# Changing an antibody Fv against an Actinomycetes stress protein

Target, a stress protein from Actinomycetes (possibly one domain of it): MIRNVVVGRVREGVPAEAIERGLQALRDLTVDGVDFRLVAGLDLGLREGGASFAITGDFVDEDAYRTYDLDAEHNRIRAEMFAPISEIILRVQFRLPD

Starting Fv (H: marks heavy-chain and L: light-chain residues, numbered sequentially along each chain; unprefixed residues are the target's): VH: EVQLQQSGPELVKPGASVKMSCKASGYSLNSKDMHWVKQKPGQGLEWIGYIDLETGDIKYNEKFKGKATLTSDKSSSTAYMELSSLTSEDSAVYYCARQWVMRYWGQGTLVTVSA VL: DIVMTQSPATLSVTPGDRVSLSCRASQSVISYLHWYRQKSHESPRLLIKYARLLHSGIPSRFSGSGSGSDFTLSINSVEPEDVGVYYCQNTLDFPFTFGSGTKLEIK

Predicted complex (target, then binder):
């Protein structure tokens, strides 16, 4: 099991609605031949200086993650909904225990 | 595959109410929203609103506030829409659909309001 | 509300023709625009998502283009099963809005 974690910070003045449109597009996303659990949300503001949003995705293996990562709709969402509003996006993929 | 099964056609009188259902089945989606869309005979599509099947959160098109009431039953993966104070303007096919990019549509529920 | 204007209202064509259907938004929807086809007595079917992405299972003769407020659905070579009404849909902001539709007919 591979967990993909994305944490991003948007530019000042970006409304929460712009972030939520991108998060919902990811929740709506299906990728043929890949079953994955995706959870995403806005930062709660519980600590100052935090990010703006986070996304987690769980994939059965590396091939599933790579198929998701290469999906055209996924990459459109990244390029059009997140890249233009984000000043920092960080990603990590790590193994979950069995 | 995801499937949406809607309740059968309704013939109702003006002034009455009608409640229809949309049951989701198939594999689980990461999105939990169920949308409702109106189509009058020979006319286009009009978005009514959505309900989140997980949380019960609702968003209405302002045009349908007071006309449509959305509810859900999470345990049965079923969404409901009630239309109140029916007039001939409410005669239409009503679809349920899932996701903002509406990939999955029900077969439609025909509502006919007739004196 | 964002108004979606489709043209032409009706398009009569011969099989094999190349056709283009227009959708114009009253304000920019960026690329939050989707195309559907509705055949007679059927539910709408998603064709194109986010202006340009072909939905899984849709024939490659369909394509979408545009961004901002001007969008086009193209059919490279129309087939008889393409008869129906084509709708564009805004999902940038609530309420989601559909265009009035373009009816595609075979001569």
């Amino acid at each position: 099991m591979i967990r993909n974690v994305v944490v991003g910070r948007v530019r000042e003045g970006v409304p929460a609605e712009a972030i939520e449109r991108g998060l919902q597009a990811l929740r709506d996303l299906t990728v043929d031949g890949v079953d994955f659990r995706l959870v995403a949300g806005l930062d709660l503001g519980l600590r100052e200086g935090g990010a703006s949003f986070a996304i987690t995705g769980d994939f059965v293996d590396e091939d599933a993650y790579r198929t998701y990562d290469l999906d055209a709709e996924h990459n459109r969402i990244r390029a059009e909904m997140f890249a233009p509003i984000s000043e920092i996006i960080l990603r990590v993929q790590f193994r979950l225990p069995d | 595959e995801v499937q949406l099964q809607q309740s059968g056609p309704e013939l109702v009188k003006p002034g009455a109410s009608v409640k229809m259902s949309c049951k989701a089945s198939g594999y689980s989606l990461n999105s939990k929203d169920m949308h409702w869309v109106k189509q009058k005979p020979g006319q286009g599509l009009e978005w009514i609103g959505y309900i989140d099947l997980e949380t019960g959160d609702i968003k209405y098109n302002e045009k349908f506030k007071g006309k449509a009431t959305l509810t859900s039953d999470k345990s049965s993966s079923t969404a409901y829409m009630e239309l109140s104070s029916l007039t001939s303007e409410d005669s239409a096919v009503y679809y349920c659909a899932r996701q903002w990019v509406m990939r999955y549509w029900g077969q439609g529920t025909l509502v006919t309001v007739s004196a | 509300d964002i108004v979606m204007t489709q043209s032409p209202a009706t398009l009569s064509v011969t099989p094999g023709d190349r056709v283009s259907l227009s959708c114009r938004a009253s304000q920019s929807v960026i690329s939050y625009l989707h195309w559907y086809r509705q055949k007679s007595h059927e539910s709408p079917r998603l064709l194109i998502k986010y202006a340009r992405l072909l939905h899984s299972g849709i024939p490659s003769r369909f394509s979408g283009s545009g961004s901002g407020s001007d969008f086009t659905l193209s059919i490279n070579s129309v087939e008889p099963e393409d008869v129906g009404v084509y709708y564009c849909q805004n999902t940038l902001d609530f309420p989601f809005t559909f265009g009035s539709g373009t009816k595609l007919e075979i001569k």

All structures and binding effects described here were computed, and none was measured.

## L:tyrosine 50 to leucine

With L:Leu50, the binder was predicted to bind the target far less avidly. The tyrosine, in CDR-L2, had rested against Met81, and the mutant had no reliable pose. Leucine is also hydrophobic, so the loss suggested a need for a broad aromatic ring. The starting design was retained.

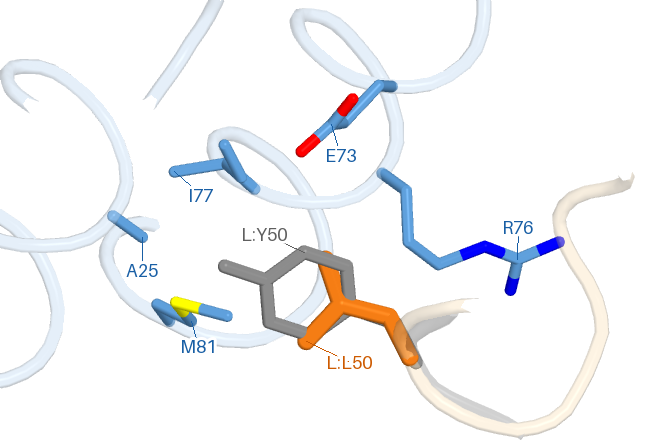
L:tyrosine 50 to leucine, overlaid near Ala25, Glu73, Arg76, Ile77 and Met81, with the old side chain gray, the new one orange and target residues blue. In every panel, a dashed line is a polar contact in that particular model; the discussion ignores those that don't recur across predictions.

## L:tyrosine 50 to tryptophan, L:arginine 52 to serine and L:leucine 53 to phenylalanine

With these CDR-L2 changes, the modelled complex seemed more tightly bound. L:Trp50 kept Met81, reached Ala25 and made a backbone hydrogen bond to Arg76. L:Ser52 gave up a salt bridge to Glu80, but replaced a like-charge encounter with Arg76 by a hydrogen bond. L:Phe53 added Ala72 to leucine's packing against Glu73 and Arg76. Wider packing and less repulsion could both have helped, and the mutant became the best design so far.

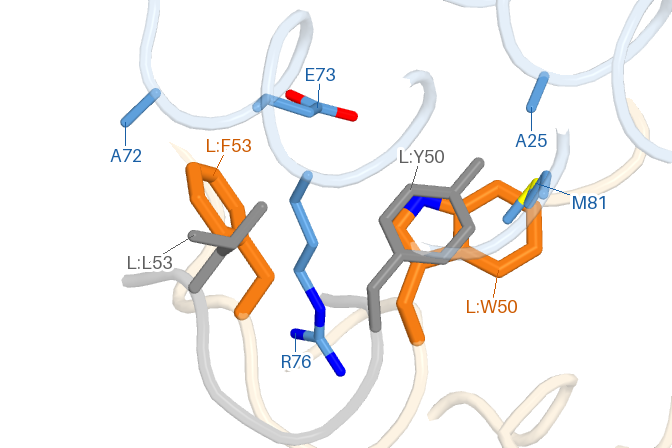
L:tyrosine 50 to tryptophan and L:leucine 53 to phenylalanine, with Ala25, Ala72, Glu73, Arg76 and Met81.

## H:asparagine 30 to valine and H:glutamine 99 to asparagine

The prediction for H:Val30 with H:Asn99 was a large setback, and the pair was dropped. H:Asn30, in CDR-H1, had packed against Arg27, Arg37 and Leu38 and hydrogen-bonded to the backbone of Phe36 and Leu38. H:Gln99, in CDR-H3, had bonded to the Asp28 backbone. No dependable pose emerged, perhaps because valine's side chain cannot form hydrogen bonds, or because asparagine has less reach than glutamine.

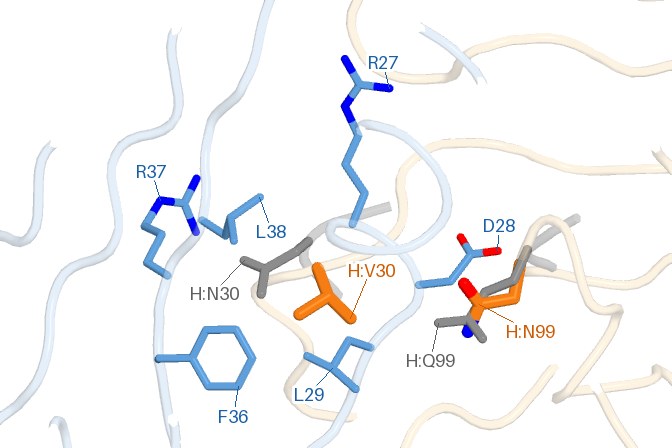
H:asparagine 30 to valine and H:glutamine 99 to asparagine, overlaid near Arg27, Asp28, Phe36, Arg37 and Leu38.

## H:arginine 103 to glutamine and L:tyrosine 32 to glycine

This variant was expected to bind much less strongly and was discarded. H:Arg103, in CDR-H3, had hydrogen-bonded to Thr30 and the Asp28 backbone, while L:Tyr32, in CDR-L1, had lain against Arg21 and Met81. The mutant's placement was uncertain. Shortening the arginine or removing the ring could each have been responsible.

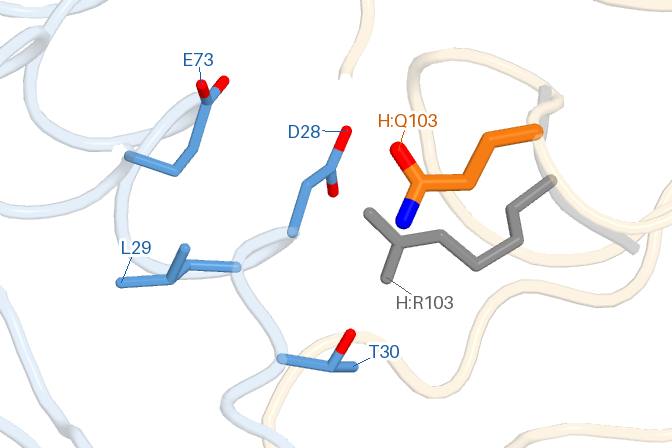
H:arginine 103 to glutamine, with Asp28, Leu29, Thr30 and Glu73.

## L:serine 31 to glycine and L:serine 52 to tyrosine

According to the prediction, these changes made the binder far worse at holding the target, and neither was kept. L:Ser31 had only grazed Arg76 and Glu80, whereas L:Ser52 had hydrogen-bonded to Arg76. Tyrosine may have disrupted that bond, or glycine may have loosened CDR-L1, but no trustworthy pose was available to decide.

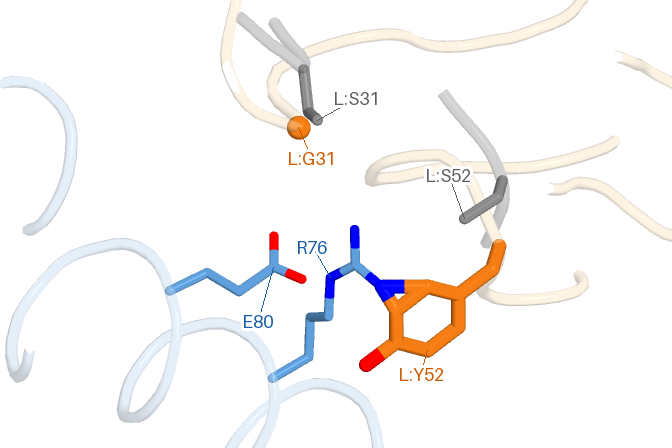
L:serine 52 to tyrosine and L:serine 31 to glycine, with Arg76 and Glu80.

## H:asparagine 30 to aspartate and H:serine 31 to threonine

With H:Asp30 and H:Thr31, the model suggested far less avid binding, so both were rejected. The binder adopted a different pose, with no lasting contact at H:Asp30. H:Ser31 had packed and formed a backbone hydrogen bond with Arg27, but threonine merely brushed Arg11. Aspartate resembles asparagine in shape but lacks its hydrogen-bond donor, which may have mattered beside the target's backbone.

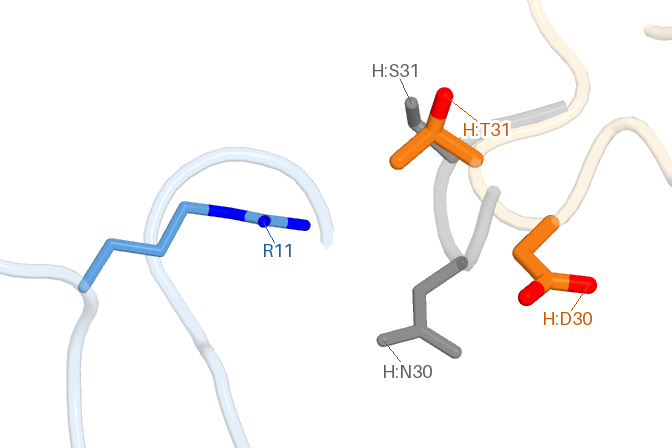
H:asparagine 30 to aspartate and H:serine 31 to threonine, overlaid near Arg11.

## H:asparagine 30 to leucine and L:lysine 49 to glutamine

With this pair, the computed complex seemed much more loosely bound, and the best design so far stood. The pose differed: H:Leu30 lay against Ser86, Glu87 and Ile88, away from asparagine's partners. The framework residue L:Lys49 had formed a salt bridge with Glu73, while neutral glutamine scarcely reached Glu12. Losing polar anchors on both chains plausibly displaced the binder.

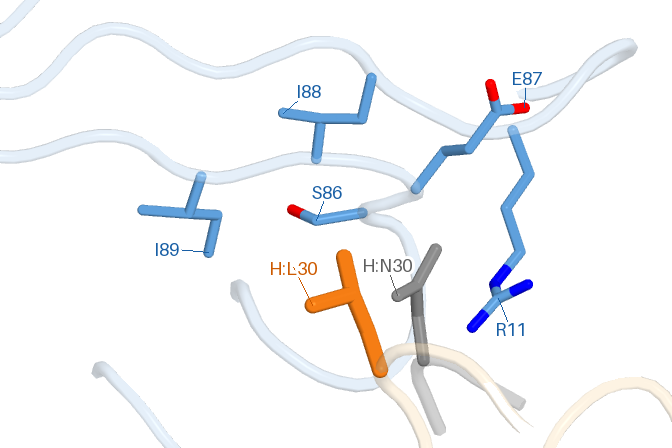
H:asparagine 30 to leucine, overlaid near Arg11, Ser86, Glu87, Ile88 and Ile89.

## H:tyrosine 104 to isoleucine and L:serine 52 to phenylalanine

The predicted result for H:Ile104 with L:Phe52 was a setback, and both were set aside. Isoleucine lost tyrosine's faint contact with Thr30, and phenylalanine packed against Arg76 in place of serine's hydrogen bond. L:Ser31 gained hydrogen bonds to Arg76 and Glu80, but H:Arg103 lost its bonds to Asp28 and Thr30. The gains apparently did not cover the losses.

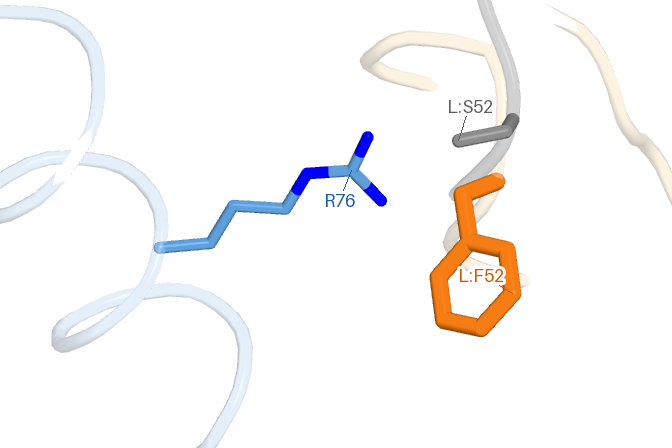
L:serine 52 to phenylalanine, with Arg76.

## H:asparagine 30 to leucine and L:phenylalanine 53 to arginine

This variant was predicted to bind far less strongly and was not carried forward. It had no convincing pose. Leucine again removed the amide that bonded to Phe36 and Leu38. Arginine replaced a ring packed against Ala72, Glu73 and Arg76, and its charge may have repelled Arg76.

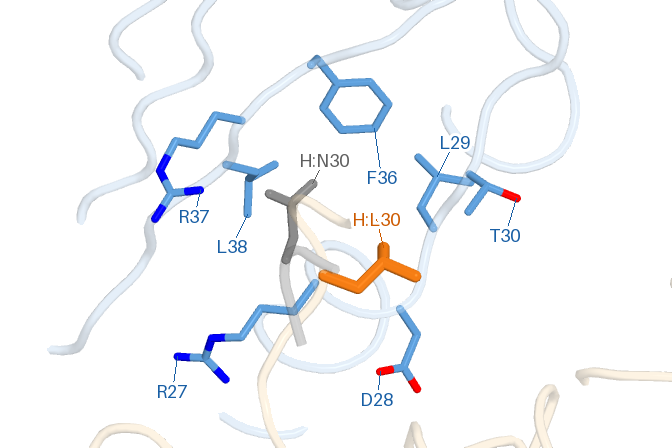
H:asparagine 30 to leucine, overlaid near Arg27, Phe36, Arg37 and Leu38.

## H:tryptophan 100 to tyrosine and L:tryptophan 50 to tyrosine

According to the prediction, the two tyrosines made the binder better at holding the target, giving a new best design so far. H:Tyr100 preserved tryptophan's packing against Arg21 and Gln24 and its backbone bond to Asp28. The restored L:Tyr50 kept Ala25 and Met81 but lost the backbone bond to Arg76.

Elsewhere, H:Leu29 reached Asp35, L:Phe53 reached Glu80, and the L:Thr91 backbone bonded to Arg21. H:Ser31 lost its packing and backbone-to-backbone bond with Arg27, and H:Arg103 its bond to Asp28. The smaller rings may have let the interface settle differently, though these mixed changes offered no clear explanation.

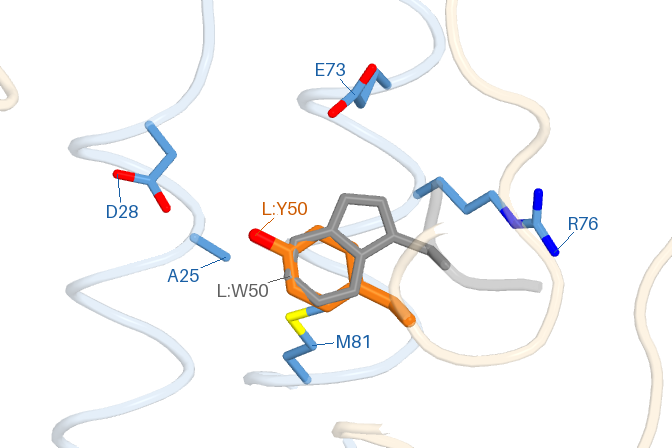
L:tryptophan 50 to tyrosine, with Ala25, Asp28, Glu73, Arg76 and Met81.

## H:valine 101 to threonine

With H:Thr101, the binder was expected to bind more avidly, and this became the best design so far. Both residues only skimmed Asp28, so the contacts did not explain the gain. Threonine swaps one of valine's methyl groups for a hydroxyl, which may have suited the acidic neighbor.

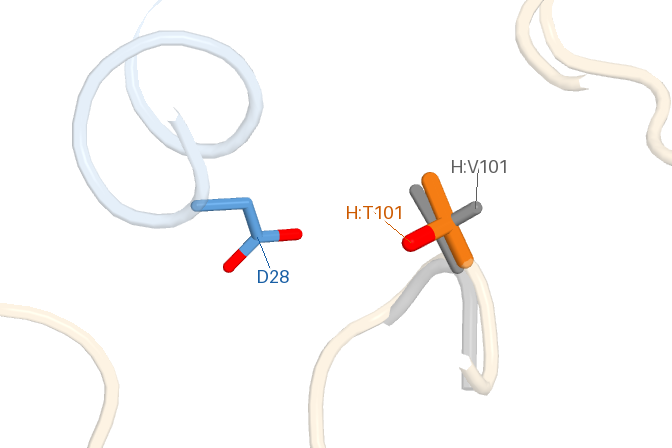
H:valine 101 to threonine, with Asp28.

## H:arginine 103 to histidine and L:phenylalanine 94 to valine

With these changes, the modelled complex seemed far more loosely bound, and they were abandoned. H:Arg103 had hydrogen-bonded to Thr30, while L:Phe94, in CDR-L3, had lightly touched Arg21. The mutant could not be placed reliably. Histidine, like glutamine earlier, may have been too short, although the lost phenylalanine could also have mattered.

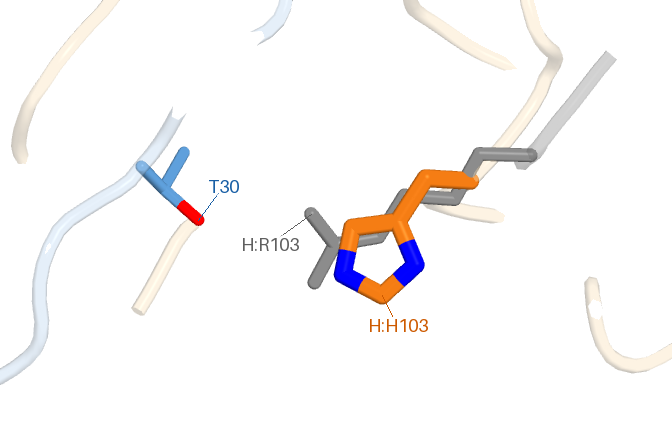
H:arginine 103 to histidine, with Thr30.

## H:tyrosine 27 to alanine and L:aspartate 93 to leucine

The prediction for H:Ala27 with L:Leu93 was an improvement, making this the best design so far. Neither residue at H:27 made steady contact with the target. L:Asp93, initially paired with Arg21, had by now come to lie near the like-charged Glu17. Leucine packed against Glu17 instead, plausibly relieving repulsion. H:Ser31 also regained its backbone-to-backbone bond with Arg27 and packed against Arg27 and Asp28, so an indirect contribution from alanine remained possible.

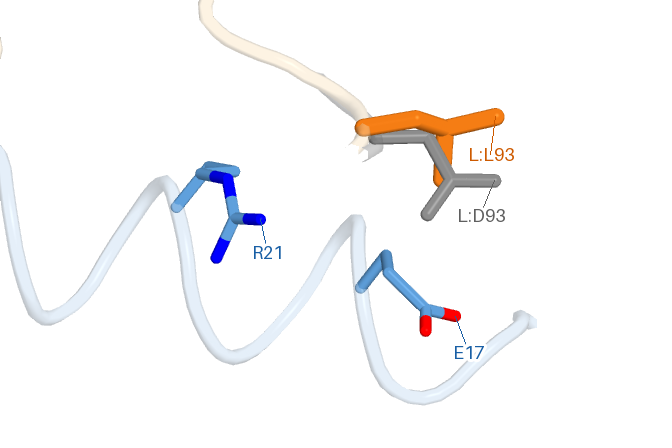
L:aspartate 93 to leucine, with Glu17 and Arg21.

## H:aspartate 33 to tyrosine and L:serine 52 to alanine

This variant was computed to bind much less strongly, so it was discarded. Tyrosine removed a like charge near Asp28 but hardly touched Gln24, and alanine lost the hydrogen bond to Arg76. The pose shifted. H:Thr101 gained bonds to Asp28 and L:Ile30 reached Glu17, but H:Asn30 and H:Ser31 no longer packed against Arg27, nor H:Tyr100 against Arg21. Any relief of repulsion was apparently outweighed.

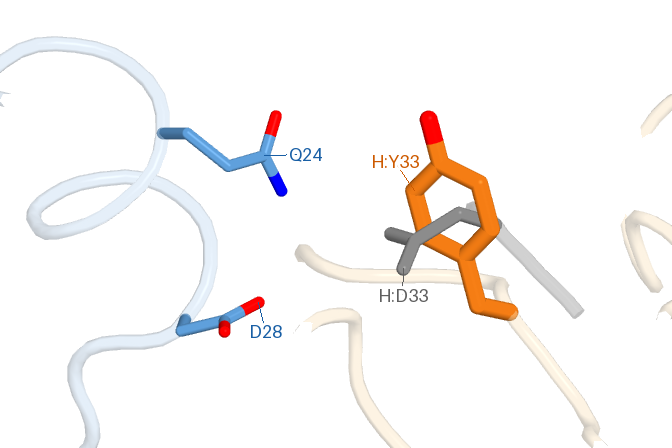
H:aspartate 33 to tyrosine, with Gln24 and Asp28.

## L:serine 52 to lysine, L:leucine 92 to tyrosine and L:phenylalanine 96 to leucine

According to the prediction, these changes made the binder worse at holding the target, and none was kept. Lysine traded serine's hydrogen bond for a glancing contact with the like-charged Arg76. L:Tyr92 retained leucine's Glu17 contact and backbone bond to Arg21, and added packing against Arg21. L:Phe94 also gained that packing, but L:Leu96 and H:Tyr100 lost it. H:Thr101 gained a backbone bond to Asp28. The rearranged rings around Arg21, the lysine, or both may have caused the decline.

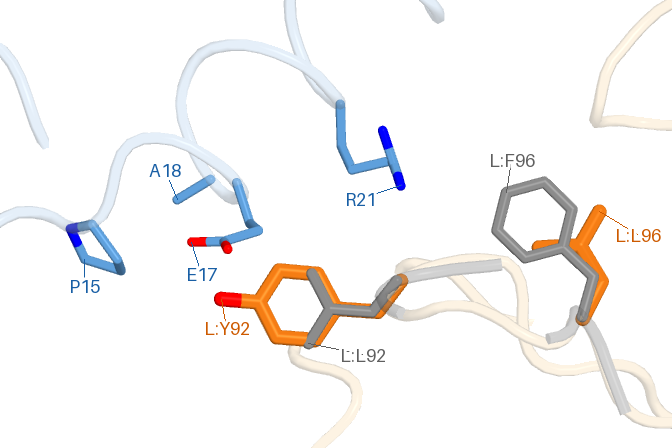
L:leucine 92 to tyrosine and L:phenylalanine 96 to leucine, with Pro15, Glu17, Ala18 and Arg21.

## The resulting design

The best design overall carried H:Ala27, H:Tyr100, H:Thr101, L:Ser52, L:Phe53 and L:Leu93. It was predicted to bind far better than the start, with a confidently modelled interface.

Its sequence was: VH: EVQLQQSGPELVKPGASVKMSCKASGASLNSKDMHWVKQKPGQGLEWIGYIDLETGDIKYNEKFKGKATLTSDKSSSTAYMELSSLTSEDSAVYYCARQYTMRYWGQGTLVTVSA VL: DIVMTQSPATLSVTPGDRVSLSCRASQSVISYLHWYRQKSHESPRLLIKYASFLHSGIPSRFSGSGSGSDFTLSINSVEPEDVGVYYCQNTLLFPFTFGSGTKLEIK

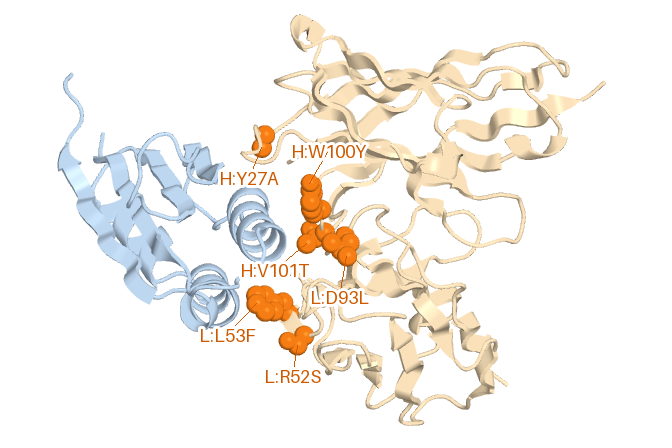
The whole final complex, with the target pale blue, the binder pale orange and side chains differing from the start as orange spheres.

## What the predictions favored

Against the target's helices, the predictions favored aromatic rings: L:Tyr32, H:Tyr100 and L:Phe96 around Arg21, L:Tyr50 against Ala25 and Met81, and L:Phe53 across Glu73, Arg76 and Glu80. Polar groups supplied the anchors: H:Asn30 to the backbone of Phe36 and Leu38, H:Ser31 to Arg27, H:Gln99 to Asp28, H:Arg103 to Thr30, L:Lys49 to Glu73, and the small L:Ser52 to Arg76. Uncharged residues were favored at H:101 (threonine, beside Asp28) and L:93 (leucine, beside Glu17).

The predictions argued against leucine at L:50, replacing H:Asn30, H:Arg103 or L:Ser52, and placing like charges beside Arg76 or Glu17. Only L:tyrosine 50 to leucine and H:valine 101 to threonine were tested alone, so the other preferences remained inferences from combined changes.